User: The target is a DUF960 family protein from Ruminococcus flavefaciens.

Target sequence: MVTKNNYISRGVDLSIPRELQLFIWRCMENLPELHDDVQIFELKQKGKLQRITHRTVEPDYRRNYDLSMEDPITQKIYVVEQKDFSTMLLASEA

Starting minibinder: MRRYIRLVERNARTLRGPSDADRRRIRELLAELRRYADDPGSEAADRYFAAAFRLVRRFLGDDEVVPRQ

Predicted complex (target, then binder):
Amino acid sequence: MVTKNNYISRGVDLSIPRELQLFIWRCMENLPELHDDVQIFELKQKGKLQRITHRTVEPDYRRNYDLSMEDPITQKIYVVEQKDFSTMLLASEA
Amino acid sequence: MRRYIRLVERNARTLRGPSDADRRRIRELLAELRRYADDPGSEAADRYFAAAFRLVRRFLGDDEVVPRQ
Repeated sequence: MVTKNNYISRGVDLSIPRELQLFIWRCMENLPELHDDVQIFELKQKGKLQRITHRTVEPDYRRNYDLSMEDPITQKIYVVEQKDFSTMLLASEA
Repeated sequence: MRRYIRLVERNARTLRGPSDADRRRIRELLAELRRYADDPGSEAADRYFAAAFRLVRRFLGDDEVVPRQ
């Protein structure tokens, strides 16, 4: 069985809860056919909620999600699309 | 961003396919990225990174464009 590989960076592995990683990959699965090669996910605390802002540059796109999480975090994540796979990394690691 | 900038600069001399205009645009985008290298949280950094990634990836293989895991 051949499956498409998605990779995460060390920073993502160490700092981003699995639930958020899975949510972000779900957003990637739901992308329209034409989309930017770099997807931006801003993670912010909003009170007791985890705010996730999914953005792209071209087209100019932005959508917010608020999730119940025990420990909301603040971070910026890129998912970069490559020919045969995608990589999730912290913006600081780029 | 500094890792990505170094990656592209290391491979720039051996790139095949980019026009002189593409090479100039790549240099311009990397110069802007360098200005924001210590502030990866800014939206300006996002814009330049996305633009650079879109252009450079046309000429480099996947292994050469993305940081290792």

Reply: All structures and binding changes here are computed from modelled interfaces, not measured.

User: Does changing the binder's alanine 50 to glutamate and arginine 57 to leucine reduce its hold?

Reply: Yes, the predicted hold is greatly reduced, and no reliable pose emerges. Ala50 normally sits against target Val38 and Val57, probably a poor place for a charge. Leucine also cannot reproduce Arg57's hydrogen bond to the target's Glu81 backbone.

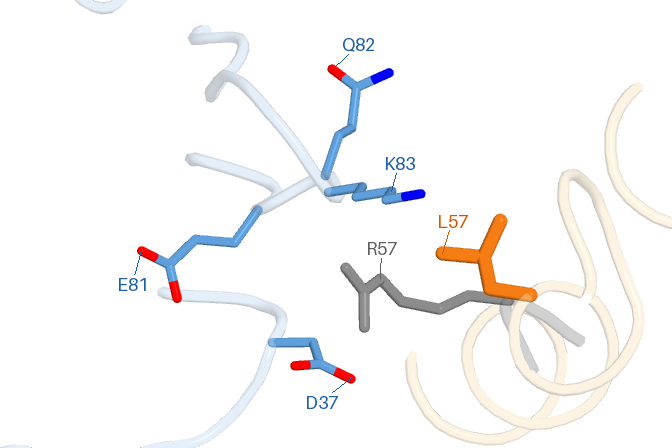
Arginine 57 to leucine on the earlier pose near target Asp37 and Glu81, with the old side chain gray, the new orange and target residues blue. The close-ups each come from a single predicted structure, whose polar contacts are dashed; the discussion ignores those that don't recur across predictions.

User: Rate phenylalanine 53 to leucine: helps, hurts, or neutral?

Reply: It hurts predicted binding. Leucine still touches target Val38 and Val80 but loses Asp37, suggesting that the larger ring covers this patch better.

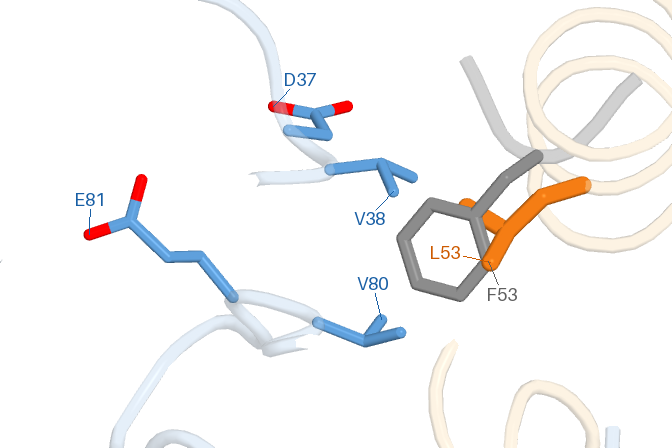
Phenylalanine 53 to leucine, beside target Asp37, Val38 and Val80.

User: How do arginine 2 to leucine, proline 40 to alanine, valine 66 to methionine and glutamine 69 to arginine affect the bound state?

Reply: The modelled complex is strongly destabilised. Position 40 loses target Ala91 and Ser92, position 69 loses target Ser9, and Met66 trades target Val80 for Thr87 and Leu89. No single mutation can be blamed.

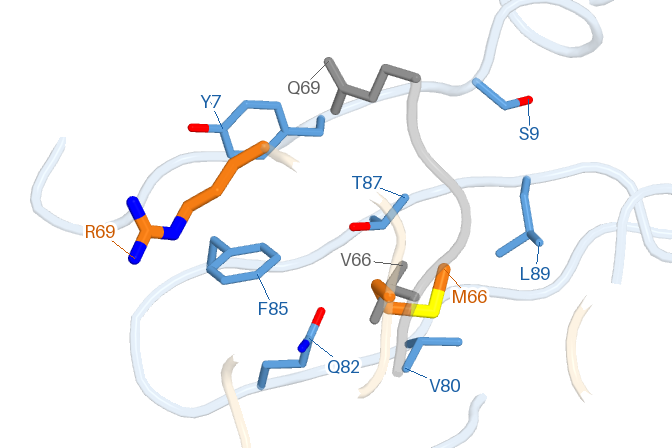
Valine 66 to methionine and glutamine 69 to arginine, near target Ser9, Val80 and Leu89.

User: Will the candidate with alanine 50 to glutamine and arginine 54 to asparagine bind worse?

Reply: Yes, far worse by prediction. Gln50 gains a hydrogen bond to target Asp36, but that probably cannot replace Arg54's salt bridges to target Asp36 and Glu58.

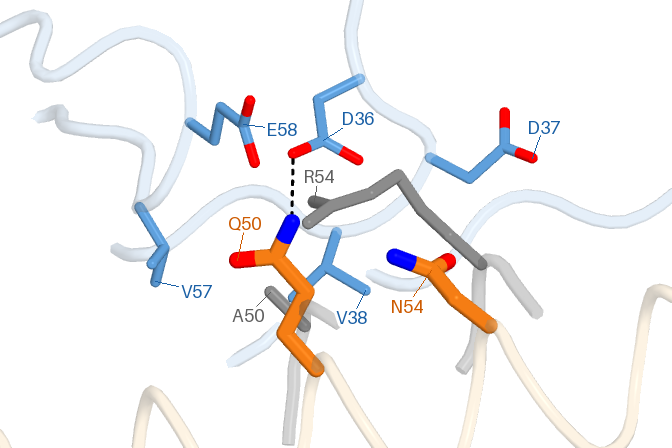
Alanine 50 to glutamine and arginine 54 to asparagine, near target Asp36, Val38 and Glu58.

User: Give me a call on aspartate 46 to methionine with glutamine 69 to histidine: keep, cut, or indifferent?

Reply: Cut; predicted binding worsens sharply, and the binder's placement becomes uncertain. Asp46 pairs with target Arg55 and Lys76 and hydrogen-bonds to Tyr78, a network that uncharged methionine is unlikely to sustain.

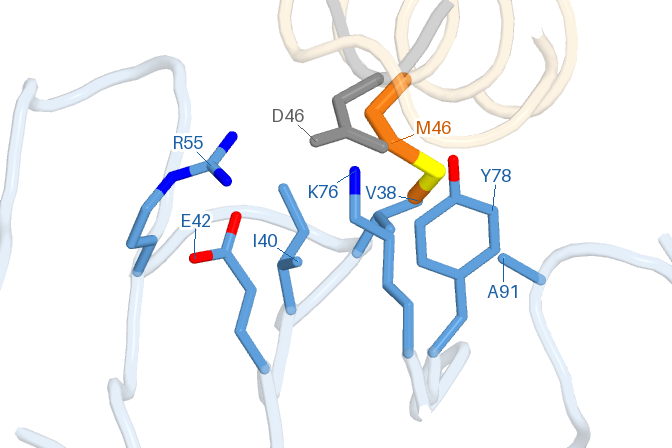
Aspartate 46 to methionine on the earlier pose, near target Arg55, Lys76 and Tyr78.

User: Describe how the glutamine 69 to threonine candidate binds compared with the running best.

Reply: It is expected to bind about equally and is not carried forward. The binder's last residue touches target Glu93 instead of Ser9, suggesting an adaptable tail.

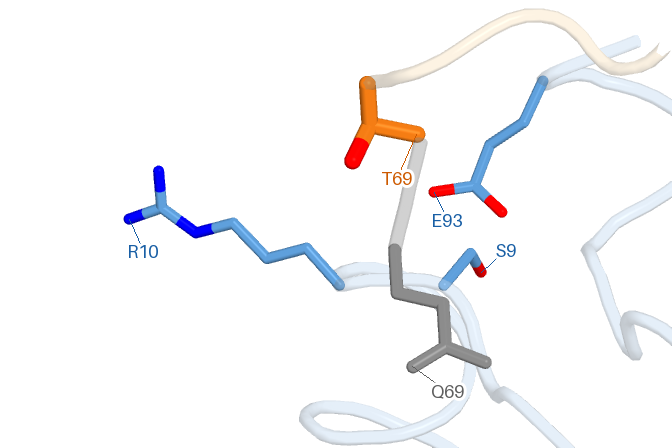
Glutamine 69 to threonine, with the old binder on the new pose, near target Ser9 and Glu93.

User: Does tyrosine 4 to methionine loosen the hold?

Reply: Yes, the computed hold is reduced. Binder Arg3 and Met4 gain backbone hydrogen bonds with target Ala94, but packing against target Tyr78, Val57 and Glu58 diminishes elsewhere, which may outweigh them.

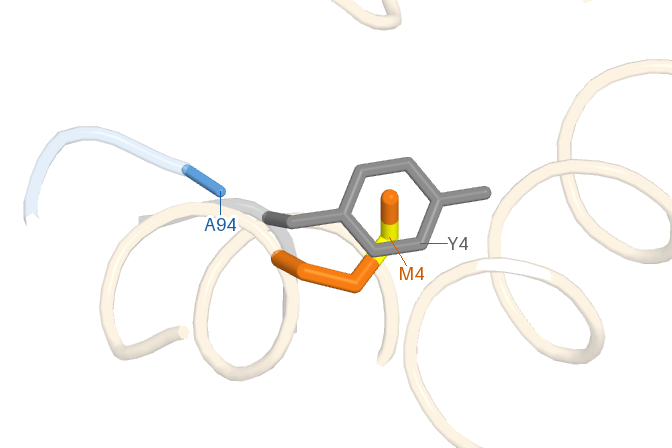
Tyrosine 4 to methionine, beside target Ala94.

User: Rate aspartate 46 to serine with leucine 60 to alanine.

Reply: The pair badly hurts predicted binding, leaving no dependable pose. Leu60 has no consistent target contact to lose, so the likelier cause is removing Asp46's charge from beside target Arg55 and Lys76.

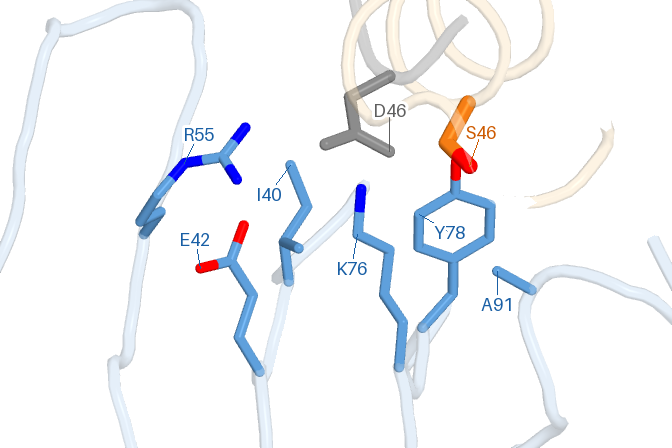
Aspartate 46 to serine on the earlier pose, near target Arg55 and Lys76.

User: How would you characterise the impact of glutamate 43 to lysine with arginine 54 to serine?

Reply: The modelled bound state is greatly destabilised. Lys43 puts a positive charge near target Arg62, where glutamate forms a salt bridge, and Ser54 gives up the bridges to target Asp36 and Glu58. Both plausibly spoil the charge matching.

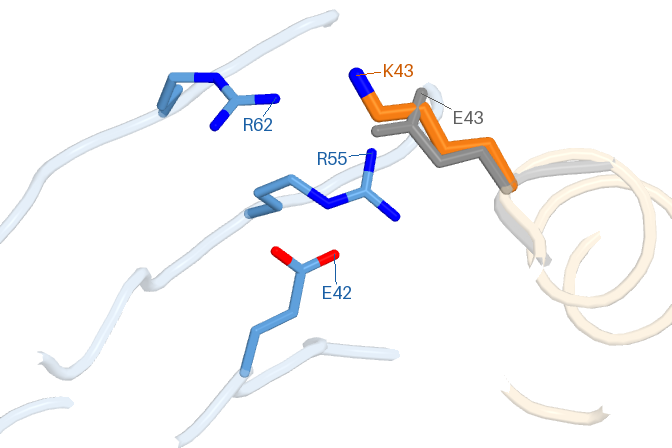
Glutamate 43 to lysine, near target Glu42, Arg55 and Arg62.

User: Is binding worse with glutamate 43 to tyrosine, alanine 50 to glycine, arginine 57 to tyrosine and proline 67 to glycine?

Reply: Yes, much worse in the prediction, with no trustworthy placement. The charge that pairs with target Arg62 disappears, and glycine may loosen the binder's third helix where it meets target Val38 and Val57. The four effects cannot be separated.

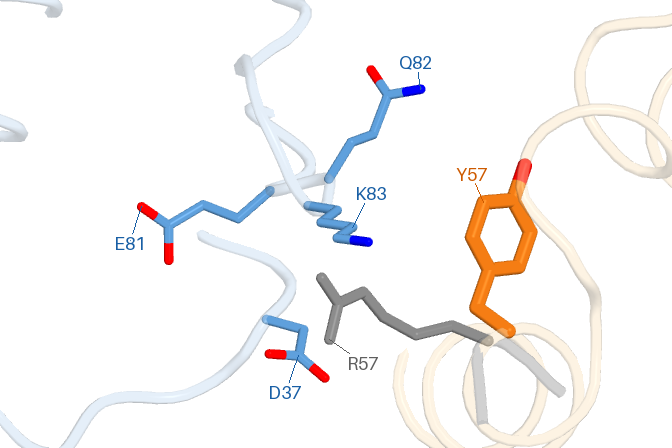
Arginine 57 to tyrosine on the earlier pose, near target Asp37, Glu81 and Gln82.

User: Keep or cut serine 19 to threonine with glycine 41 to aspartate?

Reply: Keep; predicted binding improves, making this the running best. Position 19 has no lasting target contact, and position 41 retains its backbone hydrogen bond to target Lys76. An acid near that lysine may help, but these unchanged contacts do not explain the gain.

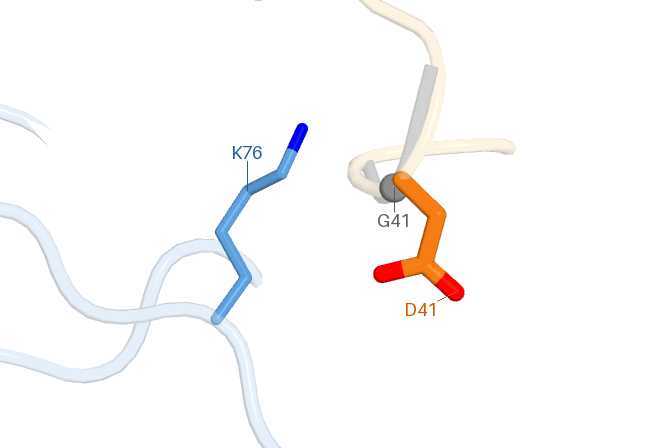
Glycine 41 to aspartate, beside target Lys76.

User: How does methionine 1 to phenylalanine compare with the running best?

Reply: It is predicted to bind far more weakly, without a credible pose. Met1 rests against target Tyr78 and shares a backbone hydrogen bond with target Ala94. Why a ring fares so poorly in this candidate is unclear.

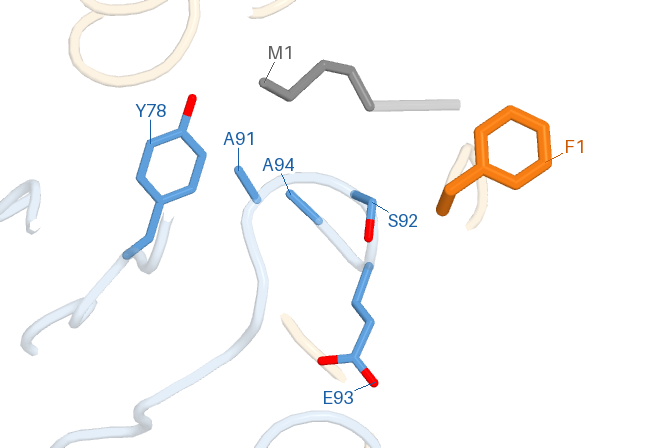
Methionine 1 to phenylalanine on the earlier pose, near target Tyr78 and Ala94.

User: Is the hold reduced by combining methionine 1 to phenylalanine, tyrosine 4 to phenylalanine, valine 65 to leucine and valine 66 to isoleucine?

Reply: No, the predicted hold becomes firmer, and all four enter the running best. Phe1 lies against target Tyr78 and Ala94. Ile66 keeps its packing and adds a backbone hydrogen bond to target Gln82, while binder Arg57 trades a salt bridge with target Asp37 for hydrogen bonds to Gln82 and Lys83. No mutation earns sole credit, but Phe1's effect apparently depends on its companions.

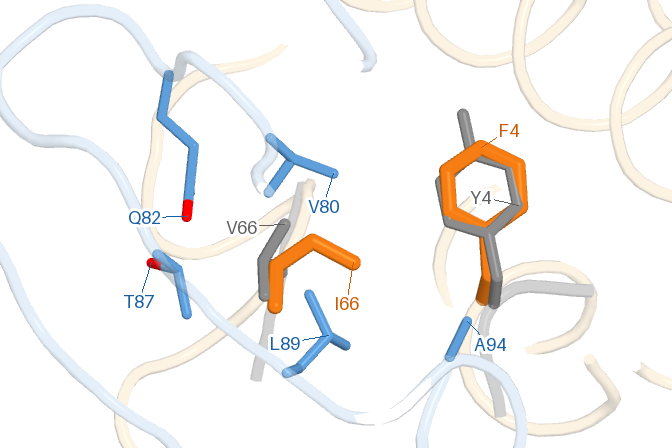
Valine 66 to isoleucine and tyrosine 4 to phenylalanine, near target Val80, Gln82 and Ala94.

User: Does aspartate 63 to isoleucine with glutamate 64 to valine help or hurt?

Reply: It hurts computed binding. Neither acid consistently touches the target, and Ile63 adds a backbone hydrogen bond to target Gln82. The cost may be indirect, since binder Arg57 loses its bond to that residue.

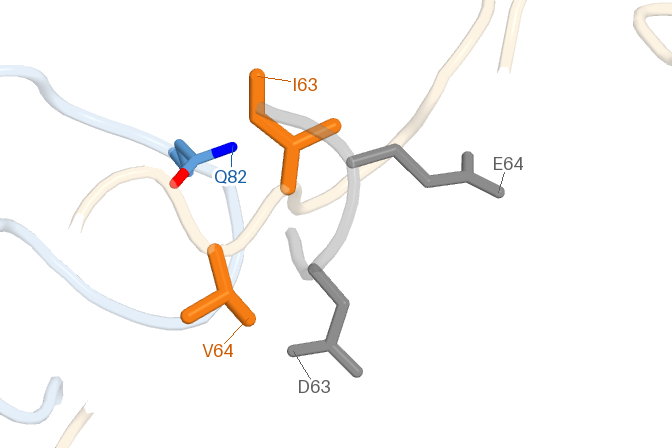
Aspartate 63 to isoleucine and glutamate 64 to valine, near target Gln82.

User: What happens to the bound state with serine 42 to alanine, glutamate 43 to serine, phenylalanine 53 to methionine and arginine 54 to alanine?

Reply: It is heavily destabilised in the model. Positions 43 and 54 lose their salt bridges, and Met53 keeps only target Val38 from the ring's broad footprint. Charge pairing and packing probably both suffer.

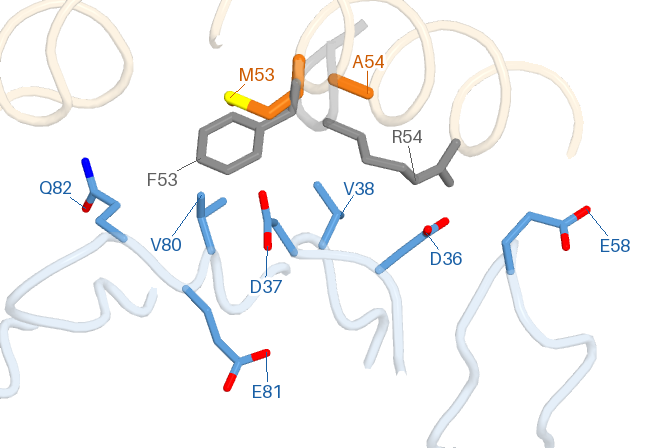
Phenylalanine 53 to methionine and arginine 54 to alanine, near target Asp36, Val38, Glu58 and Val80.

User: Will the candidate with glutamate 43 to aspartate and glutamate 64 to valine bind worse?

Reply: Yes, it is expected to bind far worse. Asp43 keeps the charge but loses the bridges to target Arg55 and Arg62, probably because it is one carbon shorter. Val64 makes no stable contact, though it may contribute.

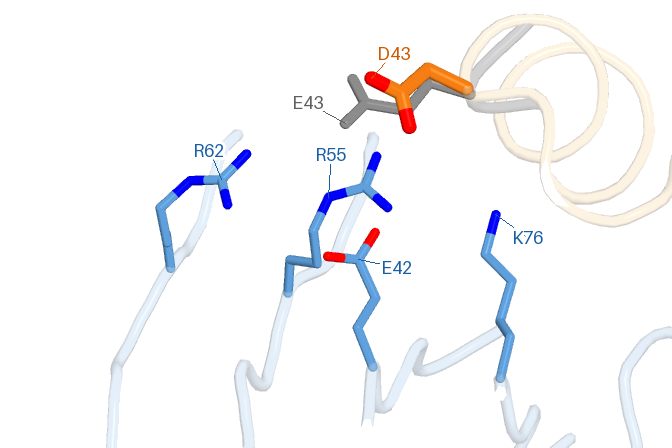
Glutamate 43 to aspartate, near target Glu42, Arg55 and Arg62.

User: What is your call on leucine 60 to alanine alone?

Reply: Keep; modelled binding improves, and this becomes the running best. Position 60 loses a backbone hydrogen bond to target Lys83, while binder Leu65 settles against target Gln82, so the smaller residue may let the loop adjust. This also points to Ser46 as the problem in the earlier pairing, although the background differs.

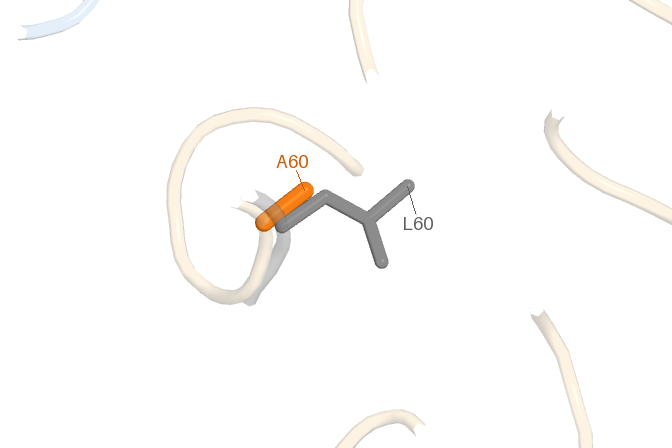
Leucine 60 to alanine, with no target residue close enough to draw.

User: Describe how phenylalanine 53 to histidine compares with the running best.

Reply: It binds much more weakly by prediction. Histidine still meets target Asp37, Val38 and Val80, but its polar ring probably suits the valines poorly. Binder Arg57 also loses hydrogen bonds to target Gln82 and Lys83.

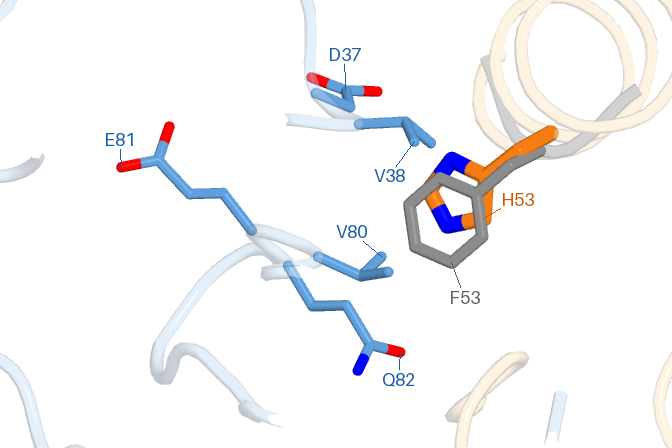
Phenylalanine 53 to histidine, beside target Asp37, Val38 and Val80.

User: Do proline 40 to arginine, phenylalanine 49 to tryptophan, arginine 54 to tyrosine and arginine 58 to tryptophan reduce the hold?

Reply: Yes, the predicted hold drops steeply, and the pose is unresolved. Tryptophan may crowd Phe49's site among target Val38, Tyr78, Val80 and Ala94, and Tyr54 cannot form a salt bridge with target Asp36. Any of the four could contribute.

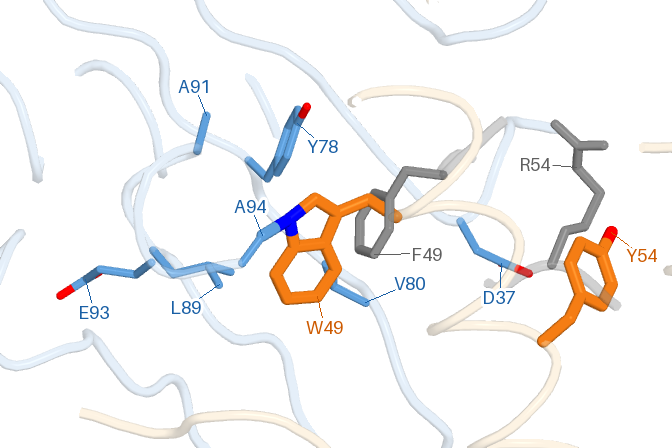
Phenylalanine 49 to tryptophan and arginine 54 to tyrosine on the earlier pose, near target Asp37, Tyr78 and Val80.

User: Which design is best overall?

Reply: The one carrying Phe1, Phe4, Thr19, Asp41, Ala60, Leu65 and Ile66. It is predicted to bind far better than the start, with a confidently modelled interface.

Final sequence: FRRFIRLVERNARTLRGPTDADRRRIRELLAELRRYADDPDSEAADRYFAAAFRLVRRFAGDDELIPRQ

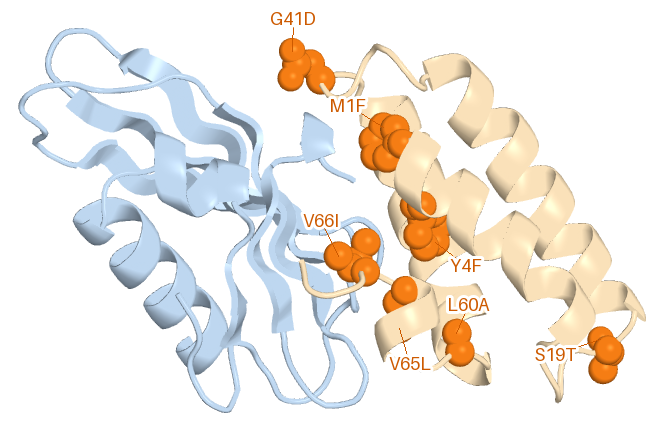
The final complex, with the target pale blue, the binder pale orange and side chains that differ from the start as orange spheres.

User: What does this target want from a binder?

Reply: The predictions favor a helix with a hydrophobic centre: binder Phe49 and Phe53 over target Val38 and Val80, and small Ala50 against target Val57. Matched charges surround it, with binder Glu43 and Asp46 facing target Arg62, Arg55 and Lys76, and binder Arg54 facing target Asp36 and Glu58. Binder Arg57, Asp62 and the Ile66 backbone hydrogen-bond along target residues 81 to 84, while binder Phe1 and Pro40 cover the target's C-terminal end.

The predictions disfavor a smaller or more polar residue at binder position 53. They also argue against removing or reversing the helix's paired charges, shortening Glu43 or putting polar bulk at position 50, though that evidence comes from combined mutations. The predicted gains come from preserving this helix and adjusting the loops and ends around it.